Antibody substitutions at the surface of ThiS

The target is the sulfur carrier protein ThiS: MHITLNGEAREFPLQTTVVELLETLGYQGKRVAVERNGEIVPKSKHGDTLLDDGDQIEIVVAVGGG

The starting binder is an antibody Fv: VH: QVQLVESGGVVVQPGGSLRLSCAASGFTLSNEFTHWVRQAPGKGLEWVSLITVVLGKIHYSDSVKGRFTISRDNSKNSLYLQMNSLRTEDTALYYCAKTDPEILTFAALDAWGQGTLVTVSS VL: QSVLTQPPSASGTPGQRVTISCSGSSANSGRNFVNWYQHLPGTAPKLLIYSNDKRPSGVPDRFSGSKSGTSASLAISGLQSEDEADYYCAATDSNDNPVFGGGTKLTVL

Modelled complex:
Amino acid sequence: MHITLNGEAREFPLQTTVVELLETLGYQGKRVAVERNGEIVPKSKHGDTLLDDGDQIEIVVAVGGG
Amino acid sequence: QVQLVESGGVVVQPGGSLRLSCAASGFTLSNEFTHWVRQAPGKGLEWVSLITVVLGKIHYSDSVKGRFTISRDNSKNSLYLQMNSLRTEDTALYYCAKTDPEILTFAALDAWGQGTLVTVSS
Amino acid sequence: QSVLTQPPSASGTPGQRVTISCSGSSANSGRNFVNWYQHLPGTAPKLLIYSNDKRPSGVPDRFSGSKSGTSASLAISGLQSEDEADYYCAATDSNDNPVFGGGTKLTVL
Repeated sequence: MHITLNGEAREFPLQTTVVELLETLGYQGKRVAVERNGEIVPKSKHGDTLLDDGDQIEIVVAVGGG
Repeated sequence: QVQLVESGGVVVQPGGSLRLSCAASGFTLSNEFTHWVRQAPGKGLEWVSLITVVLGKIHYSDSVKGRFTISRDNSKNSLYLQMNSLRTEDTALYYCAKTDPEILTFAALDAWGQGTLVTVSS
Repeated sequence: QSVLTQPPSASGTPGQRVTISCSGSSANSGRNFVNWYQHLPGTAPKLLIYSNDKRPSGVPDRFSGSKSGTSASLAISGLQSEDEADYYCAATDSNDNPVFGGGTKLTVL
């Protein structure tokens, strides 16, 4: 599956969730804001939100996060 | 000095079982995509299985589904392949490999072990 | 049977440029990144190119990759005797399973 992450094309396995995306990128336990196709993904929905092919994802790390 | 070292390859009979091991050093195995890939004699490379970062979702090739099980032991920083109901076409050099998550695709295997030979023969 | 088709062999002389092709379909190399591996028998395979055209650290810039449509190409400029090896293209299929091309044996004459 292809996504655009912060303006860059990336491939992930099918059935990848937002929480798994964050874990893969090393953001476990860090405060981040996630937008999917221009809409905020609330933290409570990170585990329930599947990435779709062609998704445009923006991740912004809070100050002091790695 | 990323290193992957496979072991456990031996000669076994058809219908038998075998467990391969892959010891990782220089990185934390659960923070990477980790794979098994095999090469039958005189043939090319064939992907076998992967386990994903942290939560450990598992994917298998159709040729091994239901017979092989990938797993990892994070305390030993090791990846395993349990192979059951072995067939002669499973004869191959089995490689352990990984993908650094900073690479743009999970399917780019940036480090490989030397392989362990499995021979399935009567 | 491989869904990524490579010529079984290629050859060149030292200093020349050689290309190796990889033909796929819209379901694999057409929509998905193509990666390339160098494999010297008896050693571990080595990632040479990832994501169509990117080089890992430590891979010389005389190795380059490109993709157009469903076809990918590995180019080796300034060919050296140590480049004699097997070369594999790879991409994911429509199920996001990695698949490899059949491989190309490069001979340096």

The site on ThiS spans strand residues M1, H2 and A9 to F12, the loop around P13, and a helix bearing V19, E20, E23 and T24. The heavy chain (HC) lays CDR-H3 along the strand at E11 and sets CDR-H2 against the helix, while the light chain (LC) reaches the target's N-terminus. Binder residues are marked HC or LC, unmarked residues belong to ThiS, and numbering is sequential along each chain. All structures and binding effects here are computed, not measured.

Step 1. What happens with two HC substitutions, L to R at position 55 and E to D at position 102?

Result: Predicted binding is stronger, and both are carried forward. HC L55 rests against E20 and E23 on the helix. HC R55 keeps those contacts, reaches V19 and forms a salt bridge with E23. HC position 102 only grazes R10 before and after, and a backbone hydrogen bond from HC I103 to R10 is lost. A positive charge beside an acidic helix is a plausible source of the gain, though neither substitution is tested alone.

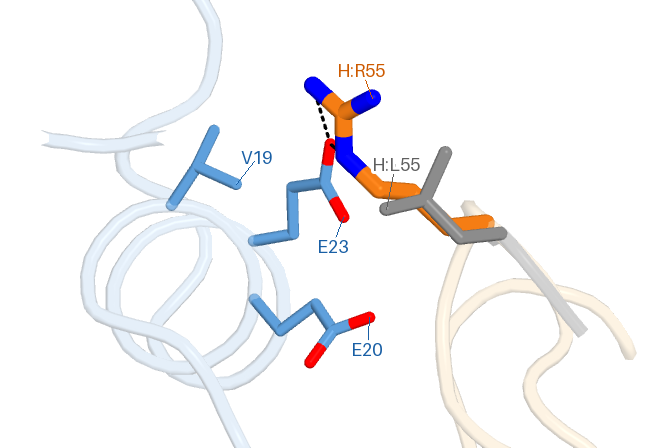
HC L to R at position 55, with the old side chain in gray, the new one in orange and target residues V19, E20 and E23 in blue. In every panel, a dashed line is a polar contact in that particular model; the discussion ignores those that don't recur across predictions.

Step 2. How does the design respond to LC N to D at position 32?

Result: It ranks far worse than the best design so far, and the substitution is dropped. LC N32 touches H2 and hydrogen-bonds to it. The variant has no reliable modelled pose, so its contacts are unknown. Aspartate lacks the amide's hydrogen-bond donor and brings a negative charge near E11, either of which could be costly.

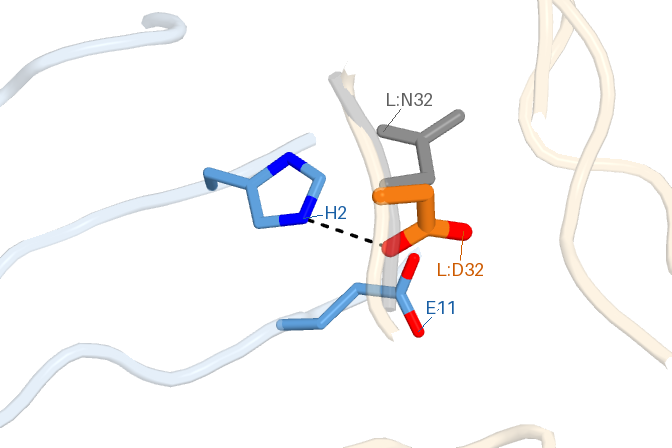
LC N to D at position 32, beside target H2 and E11.

Step 3. What does HC L to D at position 104 do?

Result: Predicted affinity increases, making this the best design so far. In CDR-H3, HC L104 lies against E8 and R10. HC D104 gives up that packing but keeps the backbone-to-backbone hydrogen bond with E11. HC I103 regains its bond to R10, while LC N32 loses its packing with H2 and LC F33 with R10. A more compact side chain may let the loop settle better along the strand.

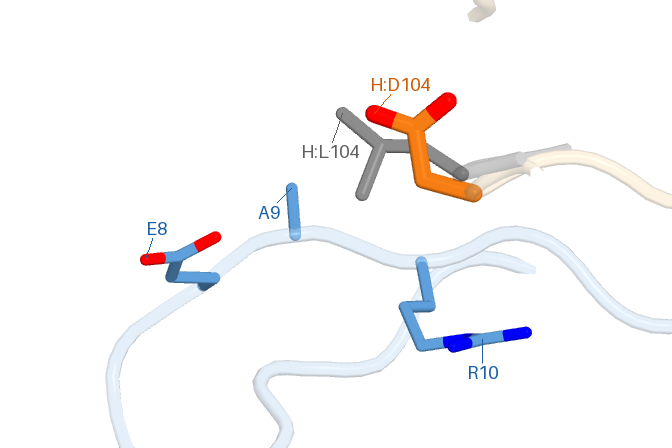
HC L to D at position 104, with target E8, A9 and R10.

Step 4. What follows from pairing HC P to L at position 101 with HC D to E at position 104?

Result: The pair comes out far behind in the prediction and is discarded. HC P101 contacts T24 and bonds to R10 through its backbone, while HC D104 pairs with the backbone of E11. The variant cannot be placed on the target with confidence. Losing proline's rigidity or lengthening the acid might disturb the loop, but their effects cannot be separated.

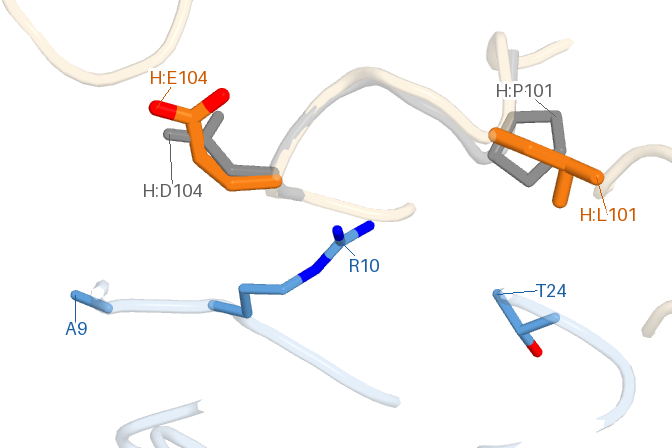
HC P to L at position 101 and D to E at position 104, near target A9, R10 and T24.

Step 5. How does HC D to W at position 104 fare?

Result: The modelled interaction gets much weaker, so aspartate stays. HC W104 keeps the backbone bond with E11 and leans on R10, but HC I103 loses its bond to R10 and HC H59 loses contact with P13. The bulky indole probably shifts the surrounding fit by more than its new contact can repay.

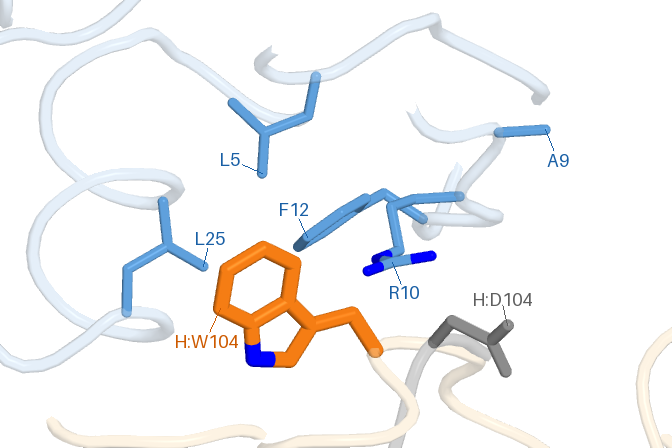
HC D to W at position 104, among target L5, A9, R10, F12 and L25.

Step 6. What is the effect of HC F to L at position 106?

Result: Predicted binding is far weaker, and phenylalanine is retained. The ring of HC F106 lies across E11, F12 and P13 in the middle of the site. No dependable pose emerges with leucine. Both residues are hydrophobic, which suggests that this surface needs the breadth and flatness of the ring.

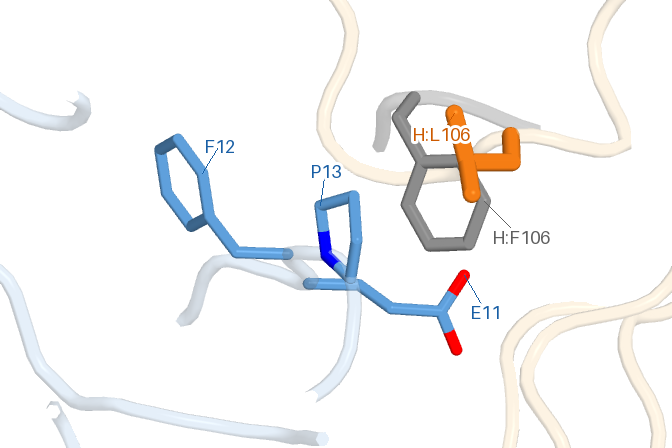
HC F to L at position 106, with target E11, F12 and P13.

Step 7. What about HC F to N at position 33?

Result: Predicted affinity decreases sharply, and the substitution is rejected. From CDR-H1, HC F33 covers P13 and T24, whereas HC N33 makes no lasting contact with ThiS. HC R55 gains a salt bridge with E20 but loses its packing against V19 and E23, and HC H59 leaves P13. A small polar amide seems unable to replace a ring against proline's nonpolar surface.

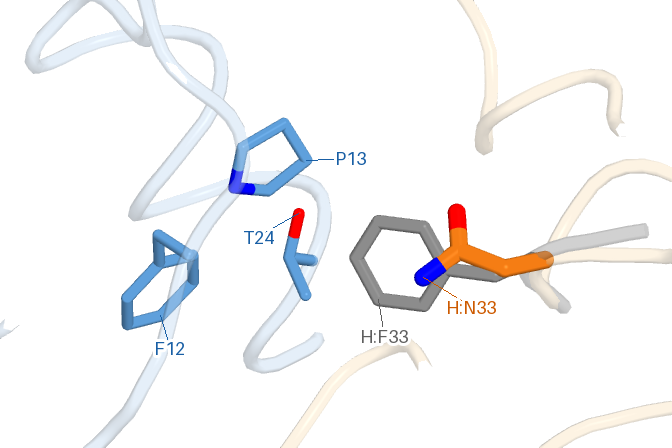
HC F to N at position 33, near target F12, P13 and T24.

Step 8. How does HC K to L at position 57 compare?

Result: It ranks about the same, and the best design so far keeps lysine. HC K57 in CDR-H2 forms a salt bridge with E20 and a hydrogen bond to the Q15 backbone. Leucine simply rests against both residues, while HC H59 gains packing and a hydrogen bond with L14. The new contacts may offset the lost polar ones.

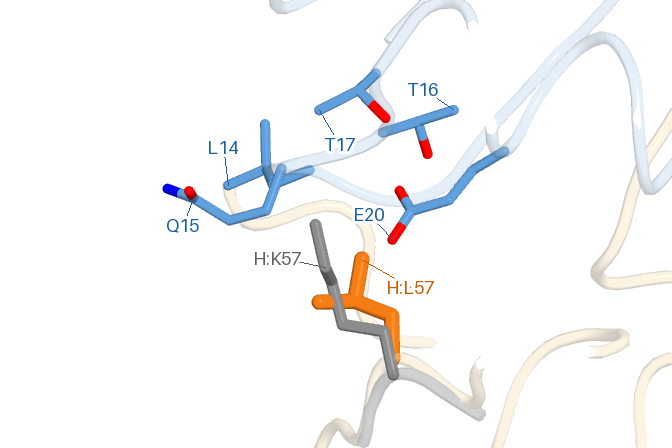
HC K to L at position 57, with target L14, Q15, T16, T17 and E20.

Step 9. What happens when HC V to Y at position 53 accompanies HC D to Q at position 104?

Result: The design ranks much worse, and neither is kept. HC V53 touches only T24, while tyrosine also reaches P13 and E20 and hydrogen-bonds to T16. HC Q104 adds a hydrogen bond to E8 and contact with R10. However, packing is lost between HC R55 and E23, HC H59 and P13, and HC P101 and T24. Either larger residue may be making its contacts at its neighbours' expense.

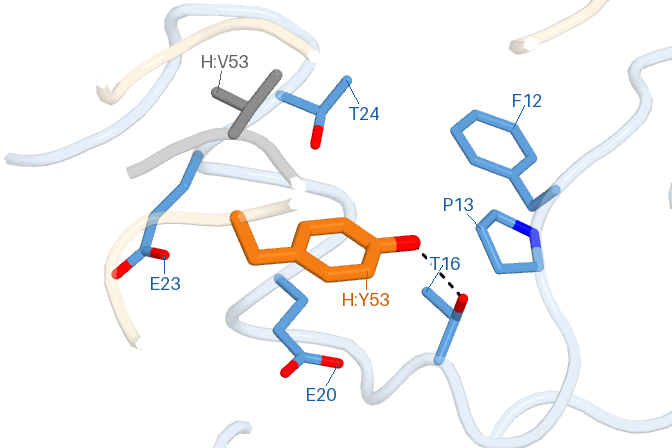
HC V to Y at position 53, among target F12, P13, T16, E20, E23 and T24.

Step 10. What does LC F to Y at position 33 change?

Result: Predicted binding is weaker, so phenylalanine remains. LC F33 in CDR-L1 sits against H2, A9 and E11. Tyrosine keeps the packing and backbone hydrogen bond with E11 but loses H2 and A9. The added hydroxyl may keep the ring from seating in the same way.

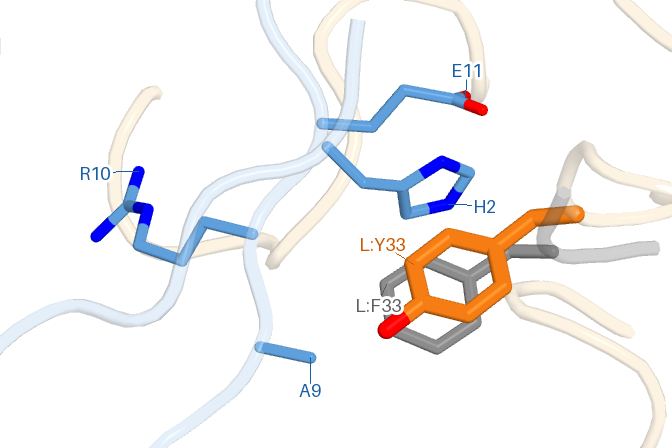
LC F to Y at position 33, beside target H2, A9, R10 and E11.

Step 11. How do HC R to F at position 55 and LC F to L at position 33 fare together?

Result: They come out far behind in the prediction and are set aside. HC F55 still covers V19, E20 and E23 but cannot form arginine's salt bridge. LC L33 holds on to E11 and, like tyrosine, loses H2 and A9. Either loss could contribute, and the share of each is unknown.

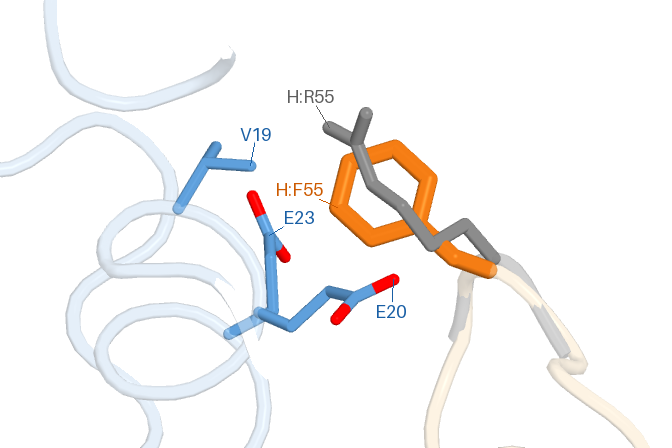
HC R to F at position 55, with target V19, E20 and E23.

Step 12. What comes of LC D to L at position 96?

Result: The modelled interaction gets weaker, and leucine is not adopted. LC D96 in CDR-L3 hydrogen-bonds to the M1 backbone and touches M1, P13 and L14. Leucine still touches M1 and L14, but its side chain cannot make that bond, a likely reason for the decline. Nearby, E11 trades a hydrogen bond with the LC F33 backbone for one with LC T92.

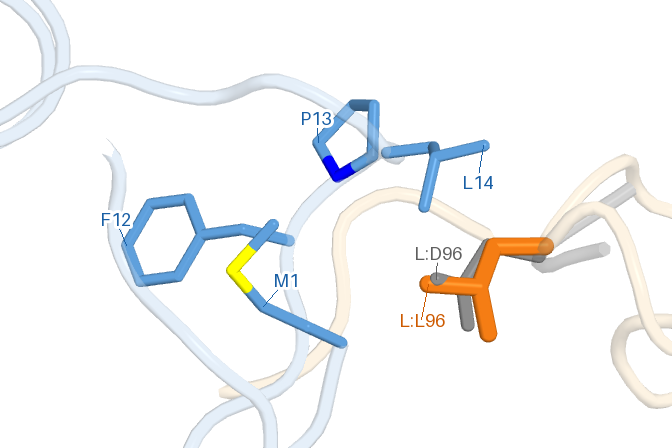
LC D to L at position 96, near target M1, F12, P13 and L14.

Step 13. Where does HC T to N at position 105 leave the design?

Result: It ranks worse, and threonine stays. HC T105 both touches and hydrogen-bonds to E11, whereas asparagine only touches it. Although the amide is a capable donor, it apparently does not sit where the hydroxyl does.

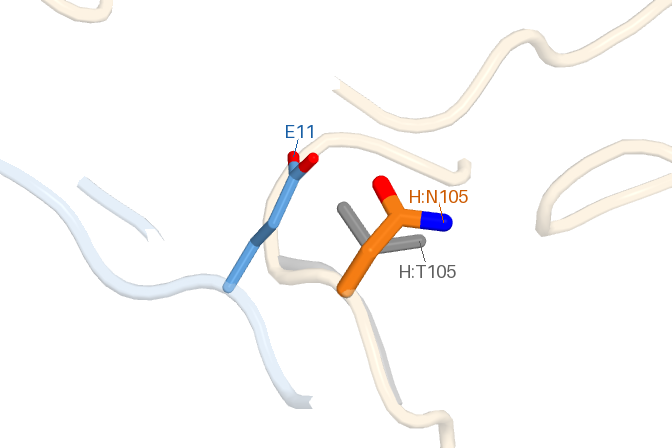
HC T to N at position 105, beside target E11.

Step 14. What is the effect of LC D to S at position 96?

Result: Predicted affinity increases, and serine joins the best design so far. LC S96 keeps the hydrogen bond to the M1 backbone and the contact with L14, giving up packing against M1 and P13. LC T92 now touches and hydrogen-bonds to E11, which loses its packing with HC T105 and its bond to the LC F33 backbone. Leucine causes a similar exchange at E11, so serine's advantage more likely lies in keeping the M1 bond with a small, uncharged side chain.

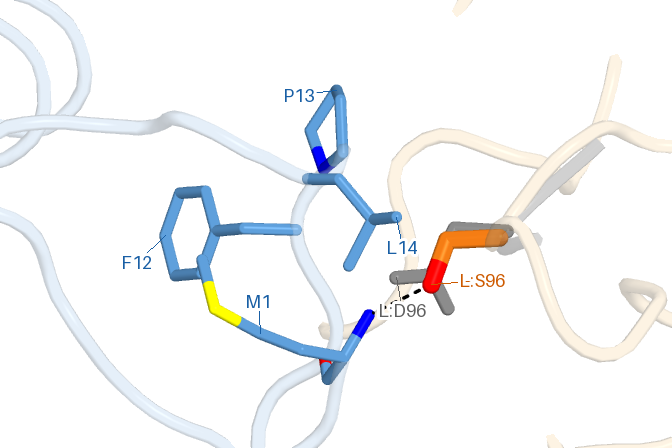
LC D to S at position 96, with target M1, F12, P13 and L14.

Step 15. How does the design respond to HC D to P at position 104?

Result: Predicted binding is essentially unchanged, and aspartate is kept. HC P104 preserves the backbone bond with E11 and touches R10, while HC I103 loses its bond to R10. Neither that lost bond nor the negative charge therefore seems essential. Compactness better explains why aspartate and proline suit this position more than leucine or tryptophan.

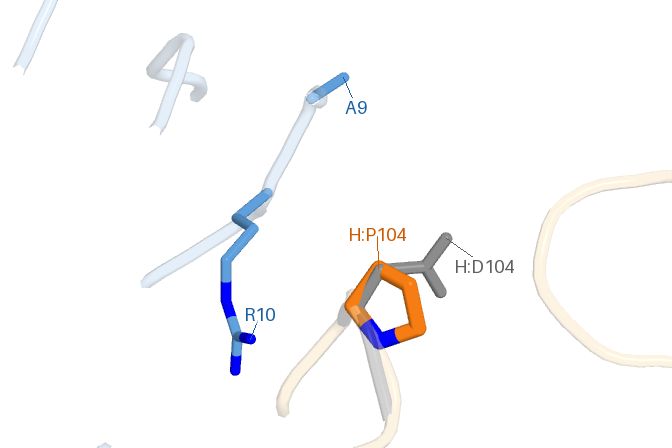
HC D to P at position 104, near target A9 and R10.

Step 16. What does HC K to N at position 57 do?

Result: It comes out about level in the prediction, and lysine remains. HC N57 replaces the salt bridge to E20 with a hydrogen bond and gives up Q15, while HC R55 loses its packing against E20. Together with the leucine variant, this suggests that a positive charge here is dispensable.

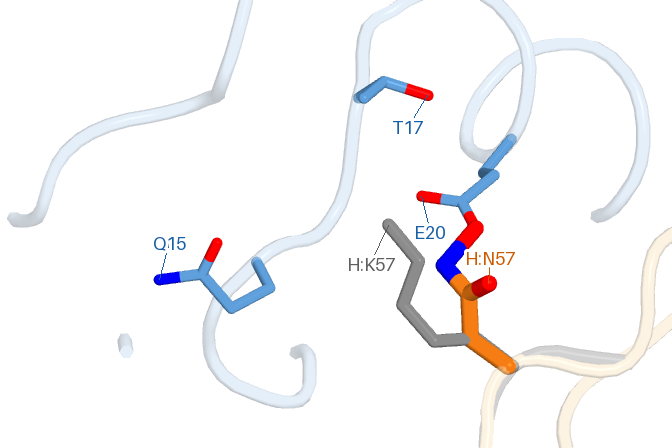
HC K to N at position 57, with target Q15, T17 and E20.

Step 17. What happens with HC T to I at position 105?

Result: The modelled interaction gets far weaker, and threonine is retained. Isoleucine has no hydroxyl to bond with E11 and contacts F12 and T24 instead. The backbones of HC P101 and HC I103 lose their bonds to R10, and HC F33 leaves F12. Despite some new contacts elsewhere, the hydrophobic side chain appears to draw the binder into a poorer pose.

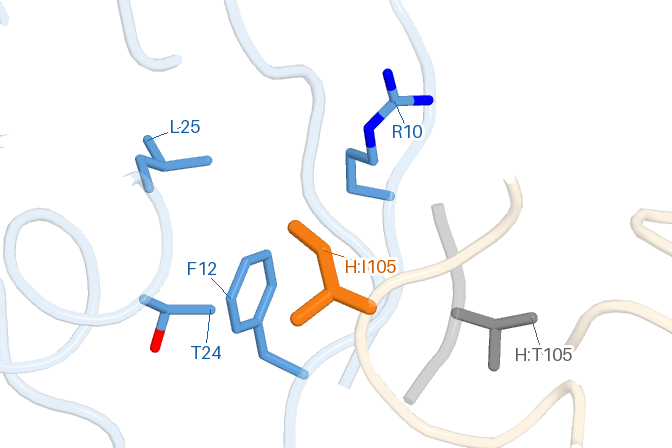
HC T to I at position 105, with the old binder laid onto the new pose beside target R10, F12, T24 and L25.

The best design overall comes from step 14 and carries HC R55, HC D102, HC D104 and LC S96. It ranks far better than the start, and its interface is predicted with confidence.

Its sequence is: VH: QVQLVESGGVVVQPGGSLRLSCAASGFTLSNEFTHWVRQAPGKGLEWVSLITVVRGKIHYSDSVKGRFTISRDNSKNSLYLQMNSLRTEDTALYYCAKTDPDIDTFAALDAWGQGTLVTVSS VL: QSVLTQPPSASGTPGQRVTISCSGSSANSGRNFVNWYQHLPGTAPKLLIYSNDKRPSGVPDRFSGSKSGTSASLAISGLQSEDEADYYCAATDSNSNPVFGGGTKLTVL

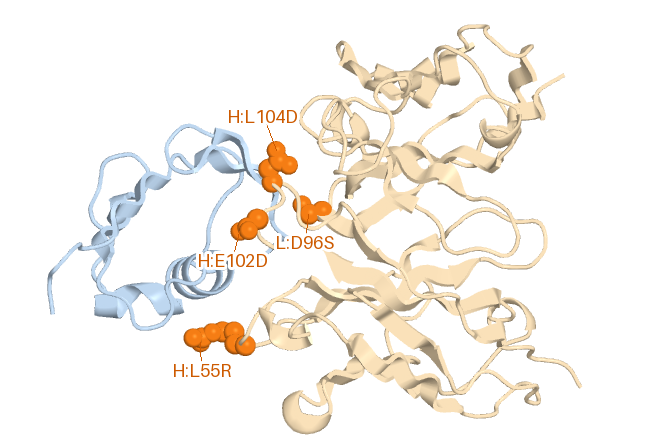
The whole final complex, with ThiS in pale blue, the binder in pale orange and the side chains that differ from the start as orange spheres.

Against ThiS, the predictions favor a CDR-H3 that pairs its backbone with E11, supported by phenylalanines at HC 33 and HC 106 around F12 and P13, and at LC 33 along the strand. They prefer a compact residue, aspartate or proline, at HC 104, and small hydroxyl side chains at HC 105 and LC 96, with threonine bonding to E11 and serine to the M1 backbone. At the acidic helix they appear to favor arginine at HC 55, although that gain comes together with HC D102. HC 57 accepts lysine, leucine or asparagine about equally.

The predictions argue against replacing those phenylalanines, even with tyrosine at LC 33, and against bulk at HC 104, an acid at LC 32, or hydrophobic residues in place of the hydrogen-bonding side chains at HC 105 and LC 96. HC V53 and HC P101 are also worth keeping, though the evidence for them comes only from paired substitutions.